The binder covers a largely helical surface of a GntR family transcriptional regulator from Clostridia, along with neighboring strand and loop residues. The target sequence may represent a single domain of that protein.

Target: MFIKIDFTSDIPIYEQIKNQIIEAVARGELQNDDSLPSIRDLASEIGVNMHTVAKAYNELKDMGLIAINKKHGAYIAVSKSYDKEFLNEIIEEVTPIVAKAICKGMNKYELIRLIETIFDGFGGKKDE

The starting design is a 64-residue minibinder with two helices: DDDDKLERFLRDLEPLWRRQDAFAKIARRLQKAGRKREAQAVWRLVQETEEELDRVSREYERSQ

Backbone model:
């Protein structure tokens, strides 16, 4: 797994780290029990402060995508389930996106096709 | 120099992350509203919090 940081982006570095790991898991490139580099090692490798990597890892842990423990370090630990709180979060994040698309004249079928294209880009074969 | 140092590191950082995020959110709102001097003052608080985050990180590194 290789993390590439765009230092010119408006996206905070910790979010870039977090997003790249999430997308790697979504593509199946990282699977449960796969190890992540230590906070120190990743910070050294990509040239960022340790607290920035720590923030990304801590948020991934809070999302239920990785575990961090003293014995095994950081590793992928996804529980493939979701609850109503997670669904509400997705609805809140997607609602303004859909609204903007409608304002620009996209219809429902165009939006659904766009989502299908994005989903299929991750491989889309996980029981769906 | 025990296994609990990592947990203490993350615990010390967490409130600083929350503070910095709150300040950055306020600063961005002020910028969008055209209130540049107020936004600049809040960005200084973001920077002060970054310095504190750096200090905590250096202390952890020295403990390794």
């Amino acid at each position: 797994m290789f993390i590439k940081i765009d230092f010119t982006s408006d996206i905070p570095i910790y979010e870039q780290i977090k997003n790249q790991i999430i997308e790697a898991v979504a593509r199946g490139e990282l699977q449960n029990d796969d190890s992540l580099p230590s906070i120190r090692d990743l910070a050294s490798e990509i040239g960022v402060n340790m607290h920035t990597v720590a923030k990304a890892y801590n948020e991934l842990k809070d999302m239920g995508l990785i575990a961090i423990n003293k014995k095994h370090g950081a590793y992928i630990a996804v529980s493939k389930s979701y609850d109503k709180e997670f669904l509400n979060e997705i609805i809140e994040e997607v609602t303004p996106i859909v609204a903007k698309a409608i304002c620009k004249g996209m219809n429902k079928y165009e939006l659904i096709r766009l989502i299908e294209t994005i989903f299929d880009g991750f491989g889309g074969k996980k029981d769906e | 120099d025990d296994d609990d140092k990592l947990e203490r590191f993350l615990r010390d950082l967490e409130p600083l992350w929350r503070r910095q995020d709150a300040f950055a959110k306020i600063a961005r709102r002020l910028q969008k509203a055209g209130r540049k001097r107020e936004a600049q003052a809040v960005w200084r608080l973001v920077q002060e919090t970054e310095e504190e985050l750096d200090r905590v990180s250096r202390e952890y590194e020295r403990s390794q």

All structures and effects on binding described here are computed, and none has been measured. Mutations are always in the binder, and each trial is compared with the incumbent, the best design so far.

Trial 1. On the first helix, Glu14 lies near the like-charged target Asp62, and Trp17 rests against target Ala54, Lys55 and Asn58. What does Glu14Lys + Trp17His do?

Prediction: The pair scores above the start and becomes the incumbent. Lys14 forms a salt bridge with target Asp62 and touches target Asn58, while His17 hydrogen-bonds to target His51, including its backbone, and contacts target Lys55. Binder Phe9 also reaches target Ile39, and binder Leu10 gains packing and a backbone hydrogen bond with target Asn58. Turning repulsion into attraction and adding hydrogen bonds could both help, but neither mutation is tested alone.

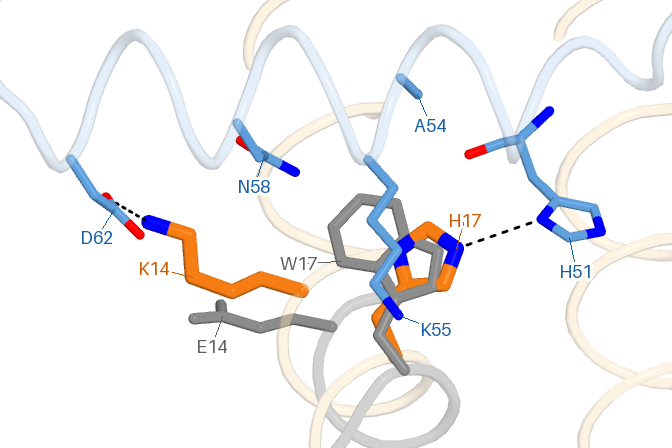
Glu14Lys + Trp17His, with old side chains in gray, new ones in orange, and target residues including His51 and Asp62 in blue. Here and below, any dashes link polar atoms that lie close in one sampled model; a bond that most other predictions lack is treated as absent in the text.

Trial 2. Leu10, on the first helix, sits against target Ala54, Asn58 and Ile68. How does Leu10Glu fare?

Prediction: It scores far below the incumbent, and the binder cannot be placed reliably. Burying a charge against nonpolar side chains is the likely cost.

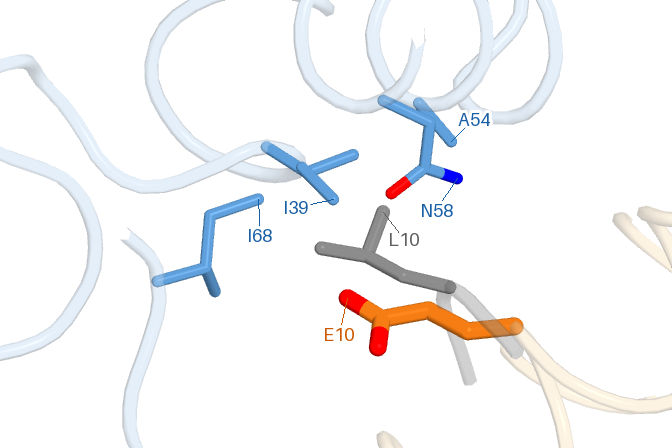
Leu10Glu with target Ile39, Ala54, Asn58 and Ile68.

Trial 3. Ser57, on the second helix, only grazes target Met50 and His51. What follows from Ser57Asp?

Prediction: Predicted affinity is essentially unchanged, and the incumbent stays. Asp57 lies against both residues and hydrogen-bonds to their backbone. Target His51 gains a hydrogen bond from binder Asp54 but loses one from binder His17, so the changes may cancel.

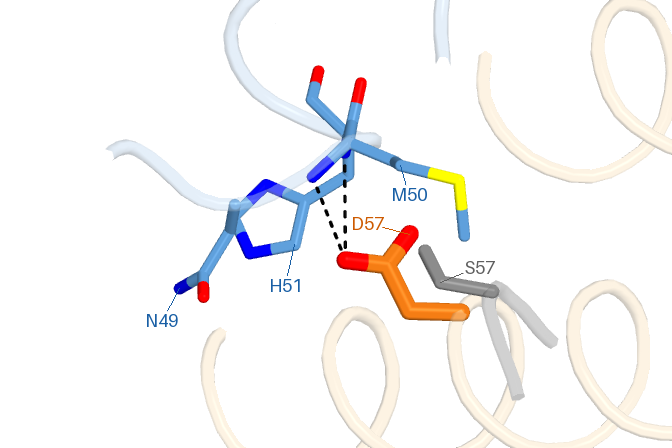
Ser57Asp with target Asn49, Met50 and His51.

Trial 4. Nearby, Asp54 makes marginal contact with target Asn49 and His51. Does Asp54Ser change anything?

Prediction: The mutation is predicted to be tolerated, without benefit, and is not kept. Serine is just as loosely engaged, suggesting that this side chain contributes little.

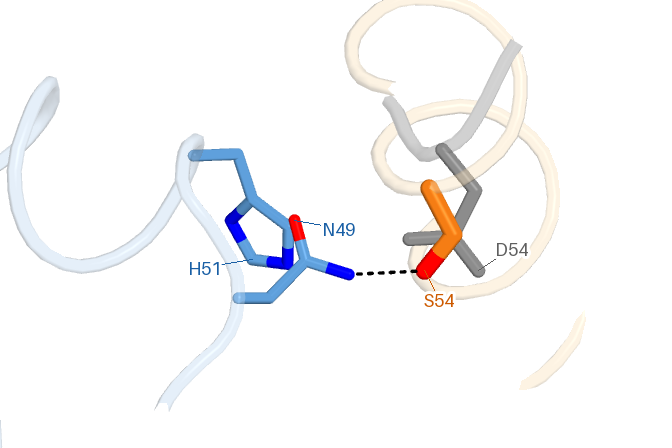
Asp54Ser beside target Asn49 and His51.

Trial 5. Lys14 touches target Asn58 and pairs with target Asp62. What is the effect of Lys14Asn?

Prediction: Predicted affinity falls sharply. Asn14 hydrogen-bonds to target Asn58, but this short, neutral side chain apparently cannot make up for the lost salt bridge.

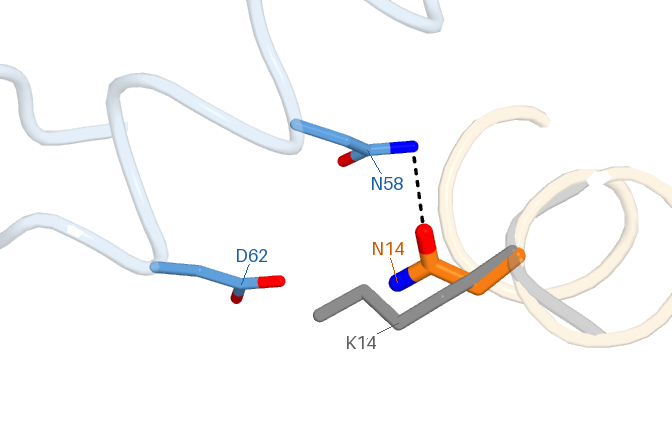
Lys14Asn with target Asn58 and Asp62.

Trial 6. Lys14 bridges to target Asp62, and His17 hydrogen-bonds to target His51. What happens with Lys14Thr + His17Tyr?

Prediction: The pair is predicted to impair binding severely, and no dependable binding geometry emerges. Threonine lacks the charge and tyrosine may be too large for histidine's place, though their effects cannot be separated.

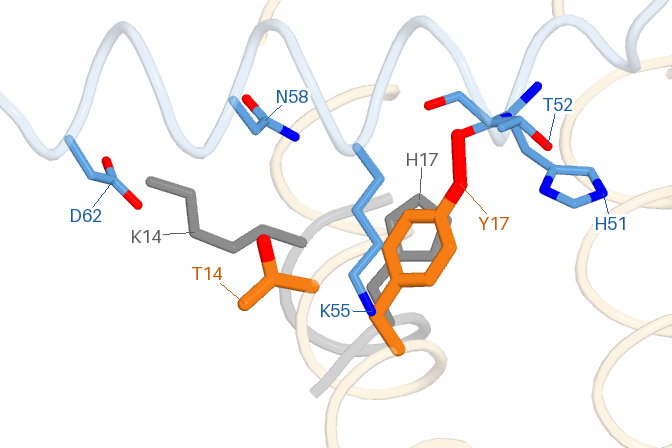
Lys14Thr + His17Tyr near target His51, Lys55, Asn58 and Asp62.

Trial 7. On the first helix, Glu7 brushes target Lys61 and Ile68, while Leu10 contacts target Ala54, Asn58 and Ile68. How does Glu7Tyr + Leu10Asn compare?

Prediction: It scores far below the incumbent, leaving the binder's position uncertain. Losing the hydrophobic leucine would fit trial 2 as an explanation, but Tyr7 may contribute.

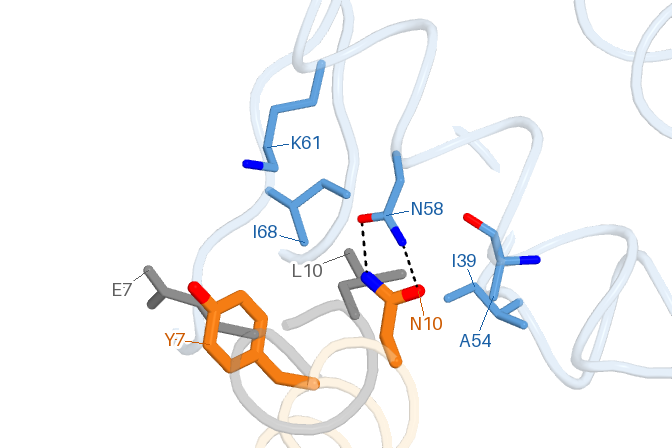
Glu7Tyr + Leu10Asn with target Ala54, Asn58, Lys61 and Ile68.

Trial 8. Leu10 nestles by target Ala54 and Ile68, and Asp54 skims target Asn49 and His51. What does Leu10Trp + Asp54Asn do?

Prediction: This design is predicted to bind much more weakly. Trp10 touches target Ile39, Tyr57, Asn58 and Ile68 but leaves Ala54, and Asn54 hydrogen-bonds to target Asn49. Binder Glu7 reaches target Lys70, while binder Lys14 loses target Asn58. Since serine is tolerated at binder position 54, tryptophan's bulk is the likelier cause.

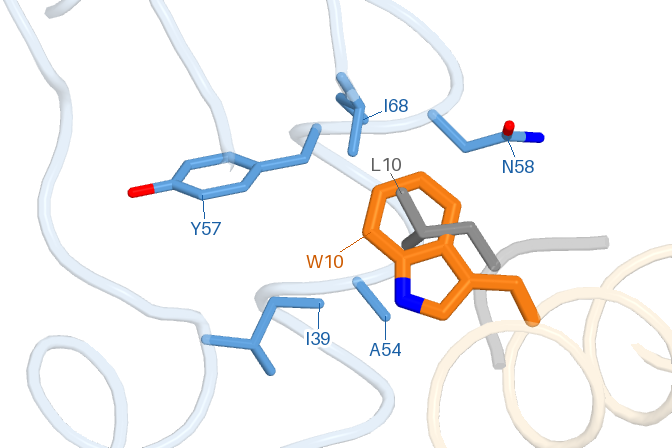
Leu10Trp among target Ile39, Ala54, Tyr57, Asn58 and Ile68.

Trial 9. His17 and the second helix's Glu50 both hydrogen-bond to target His51. What comes of His17Trp + Glu50Asp?

Prediction: The combination is predicted to be highly damaging. Trp17 returns to target Ala54, Lys55 and Asn58, and the shorter Asp50 hardly reaches target His51. Binder Phe9 loses target Ile39, and binder Leu10 loses target Ala54 and its hydrogen bond to target Asn58. Binder Asp54 gains a hydrogen bond to target His51, seemingly too little to replace those the pair removes.

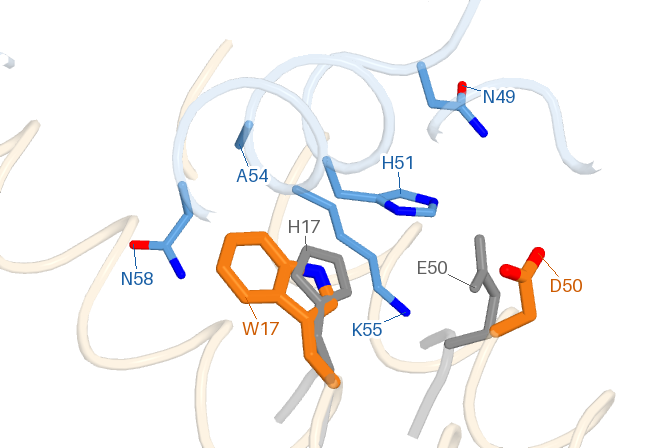
His17Trp + Glu50Asp with target His51, Ala54, Lys55 and Asn58.

Trial 10. Asp21, on the first helix, forms a salt bridge with target Lys55. How does Asp21Gly fare?

Prediction: It scores below the incumbent. Glycine makes no lasting target contact, and both the missing charge pair and its poor helix-forming tendency could matter.

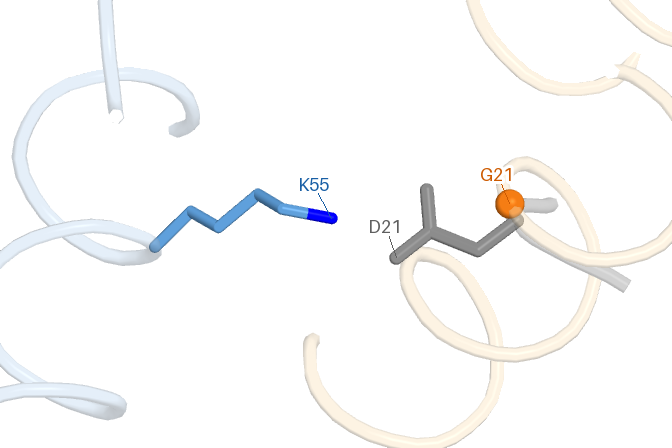
Asp21Gly opposite target Lys55.

Trial 11. Leu10 meets target Ala54, Asn58 and Ile68, with a backbone hydrogen bond to Asn58. What about Leu10Tyr?

Prediction: Predicted affinity falls. Tyr10 keeps the same neighbors but lacks the hydrogen bond, so a ring probably fits this site less well than leucine's branched chain.

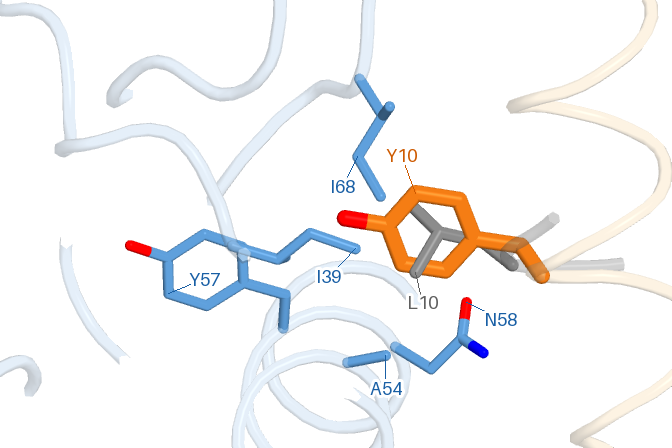
Leu10Tyr among target Ile39, Ala54, Tyr57, Asn58 and Ile68.

Trial 12. Leu13, on the first helix, leans on target His51, and Asp54 lies at the fringe of target Asn49 and His51. What follows from Leu13Phe + Asp54Gln?

Prediction: The pair is predicted to impair binding greatly, and yields no trustworthy structure of the complex. Phenylalanine may crowd target His51, although a cost from glutamine cannot be excluded.

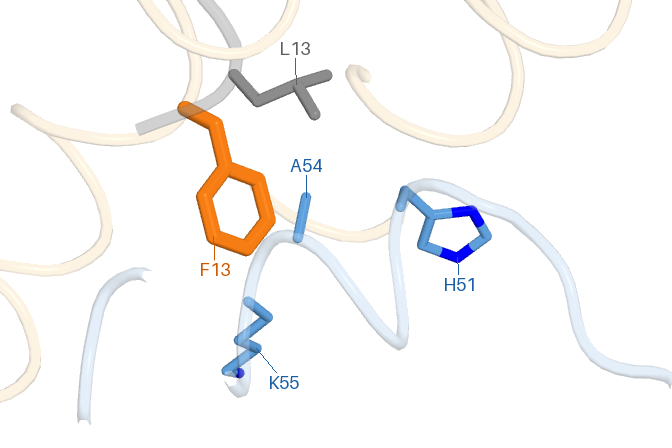
Leu13Phe with target His51, Ala54 and Lys55.

Trial 13. Leu10 covers target Ala54, Asn58 and Ile68, while His17 engages target His51 and Lys55. How does Leu10Gln + His17Gln compare?

Prediction: It scores far below the incumbent, with no well-defined placement on the target. A polar side chain at position 10 is again a plausible cause, possibly compounded by losing the histidine ring.

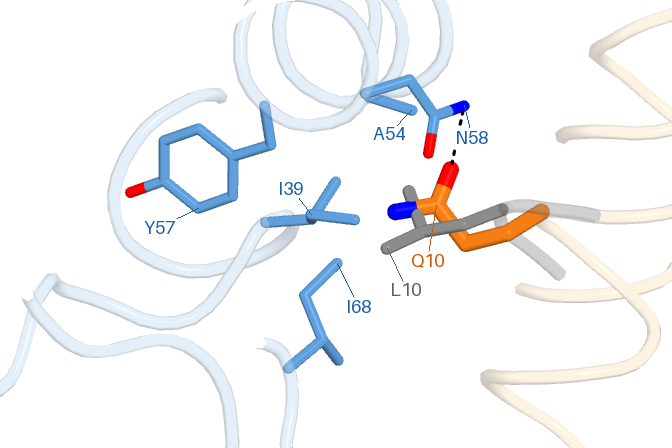
Leu10Gln near target Ile39, Ala54, Asn58 and Ile68.

Trial 14. Asp2, near the binder's N terminus, has no stable target contact, and Leu53 on the second helix touches target His51. What does Asp2His + Leu53Asn do?

Prediction: It scores about level with the incumbent and is not carried forward. His2 remains unengaged and Asn53 still touches target His51, though binder His17 loses its bond to that residue's backbone. Position 53 seems not to require a hydrophobic side chain.

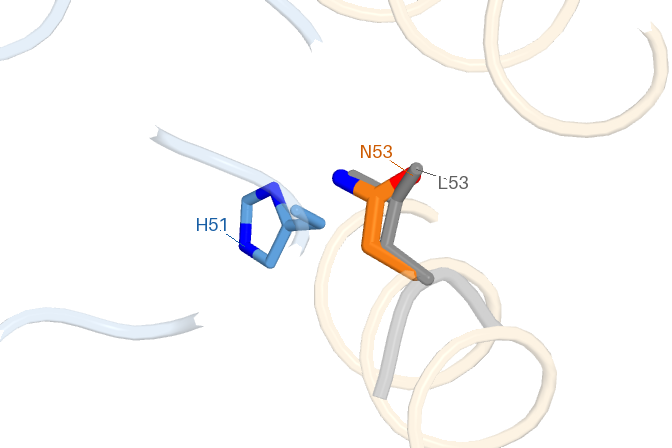
Leu53Asn beside target His51.

Trial 15. Ser57 lies just within reach of target Met50 and His51. What is the effect of Ser57Thr?

Prediction: Predicted affinity holds steady, and the incumbent stays. Thr57 settles against target Met50 while binder Phe9 loses target Ile39, perhaps an even exchange.

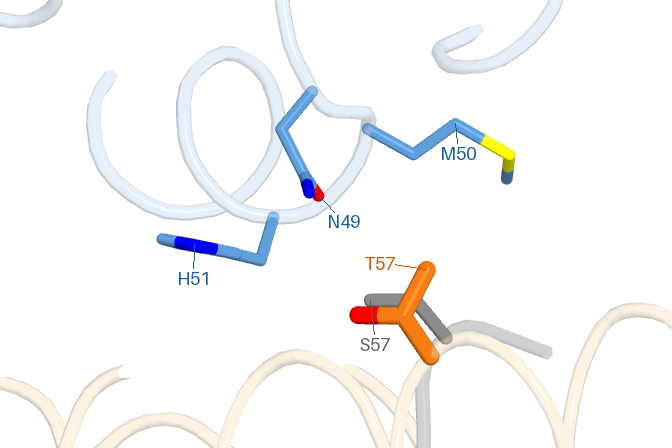
Ser57Thr with target Asn49, Met50 and His51.

Trial 16. Asp2 has no regular partner on the target, while Phe9 on the first helix contacts target Ile39 and Met50. How does Asp2Ala + Phe9Tyr fare?

Prediction: The pair is predicted to improve binding and becomes the incumbent. Tyr9 lies against target Ile39 and Ala54, and Ala2 stays unengaged. The ring may sit better, or removing a negative charge may help, but the trial does not distinguish these.

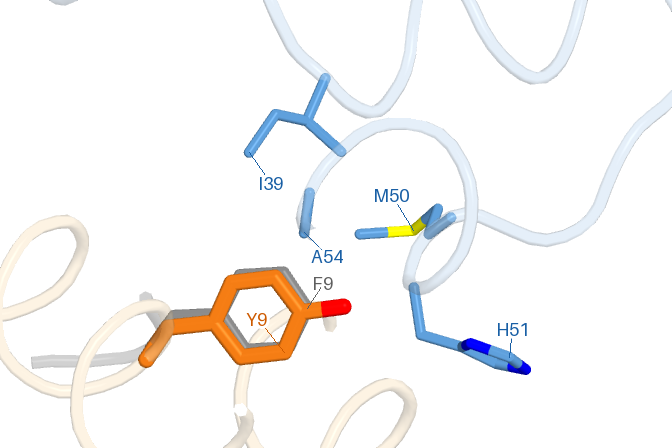
Phe9Tyr with target Ile39, Met50, His51 and Ala54.

Trial 17. Asp3, early in the first helix, rests against target Lys70. What happens with Asp3Ala?

Prediction: Predicted affinity rises, and the mutation is kept. Ala3 still touches target Lys70, while binder Leu10 loses target Ile68. These contacts do not explain the gain, which might reflect alanine's preference for helices.

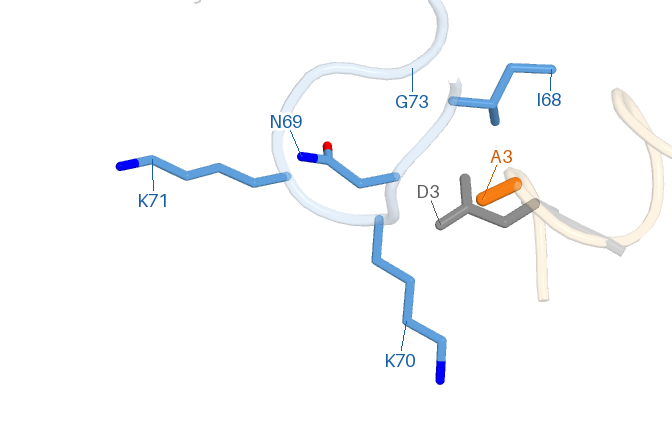
Asp3Ala near target Ile68, Asn69 and Lys70.

The best design overall carries Asp2Ala + Asp3Ala + Phe9Tyr + Glu14Lys + Trp17His. Its interface is modelled with confidence, and it is predicted to bind far more tightly than the start.

Final design: DAADKLERYLRDLKPLHRRQDAFAKIARRLQKAGRKREAQAVWRLVQETEEELDRVSREYERSQ

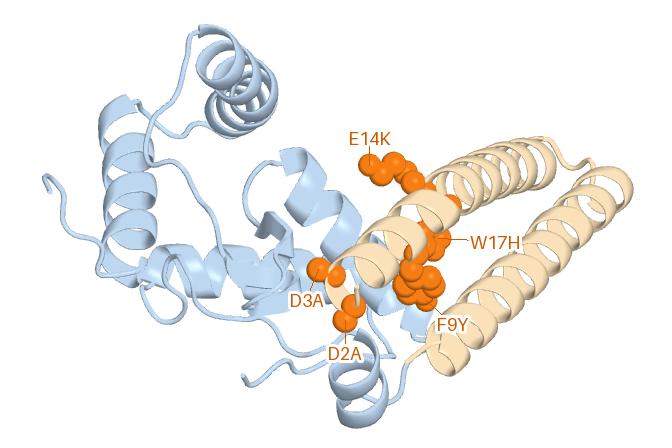
The final complex, with the target pale blue, the binder pale orange and the side chains that differ from the start as orange spheres.

Against this target, the predictions favor an interface carried mainly by the binder's first helix. They favor leucine at position 10 against target Ala54 and Asn58, and complementary charges at Lys14 and Asp21, facing target Asp62 and Lys55 respectively. Around target His51, the preferred arrangement is binder Leu13 with the hydrogen-bonding His17 and Glu50, although these positions are changed only in paired mutations. Alanine is favored at binder position 3, and Tyr9 together with Ala2.

The predictions disfavor a charged or aromatic side chain at binder position 10, probably a polar one too, and the loss of the salt bridge at position 14 or 21. Large aromatics at positions 13 and 17 are also suspect. Positions 53, 54 and 57 on the second helix accept some small polar replacements, but the added contacts at position 57 bring no predicted gain.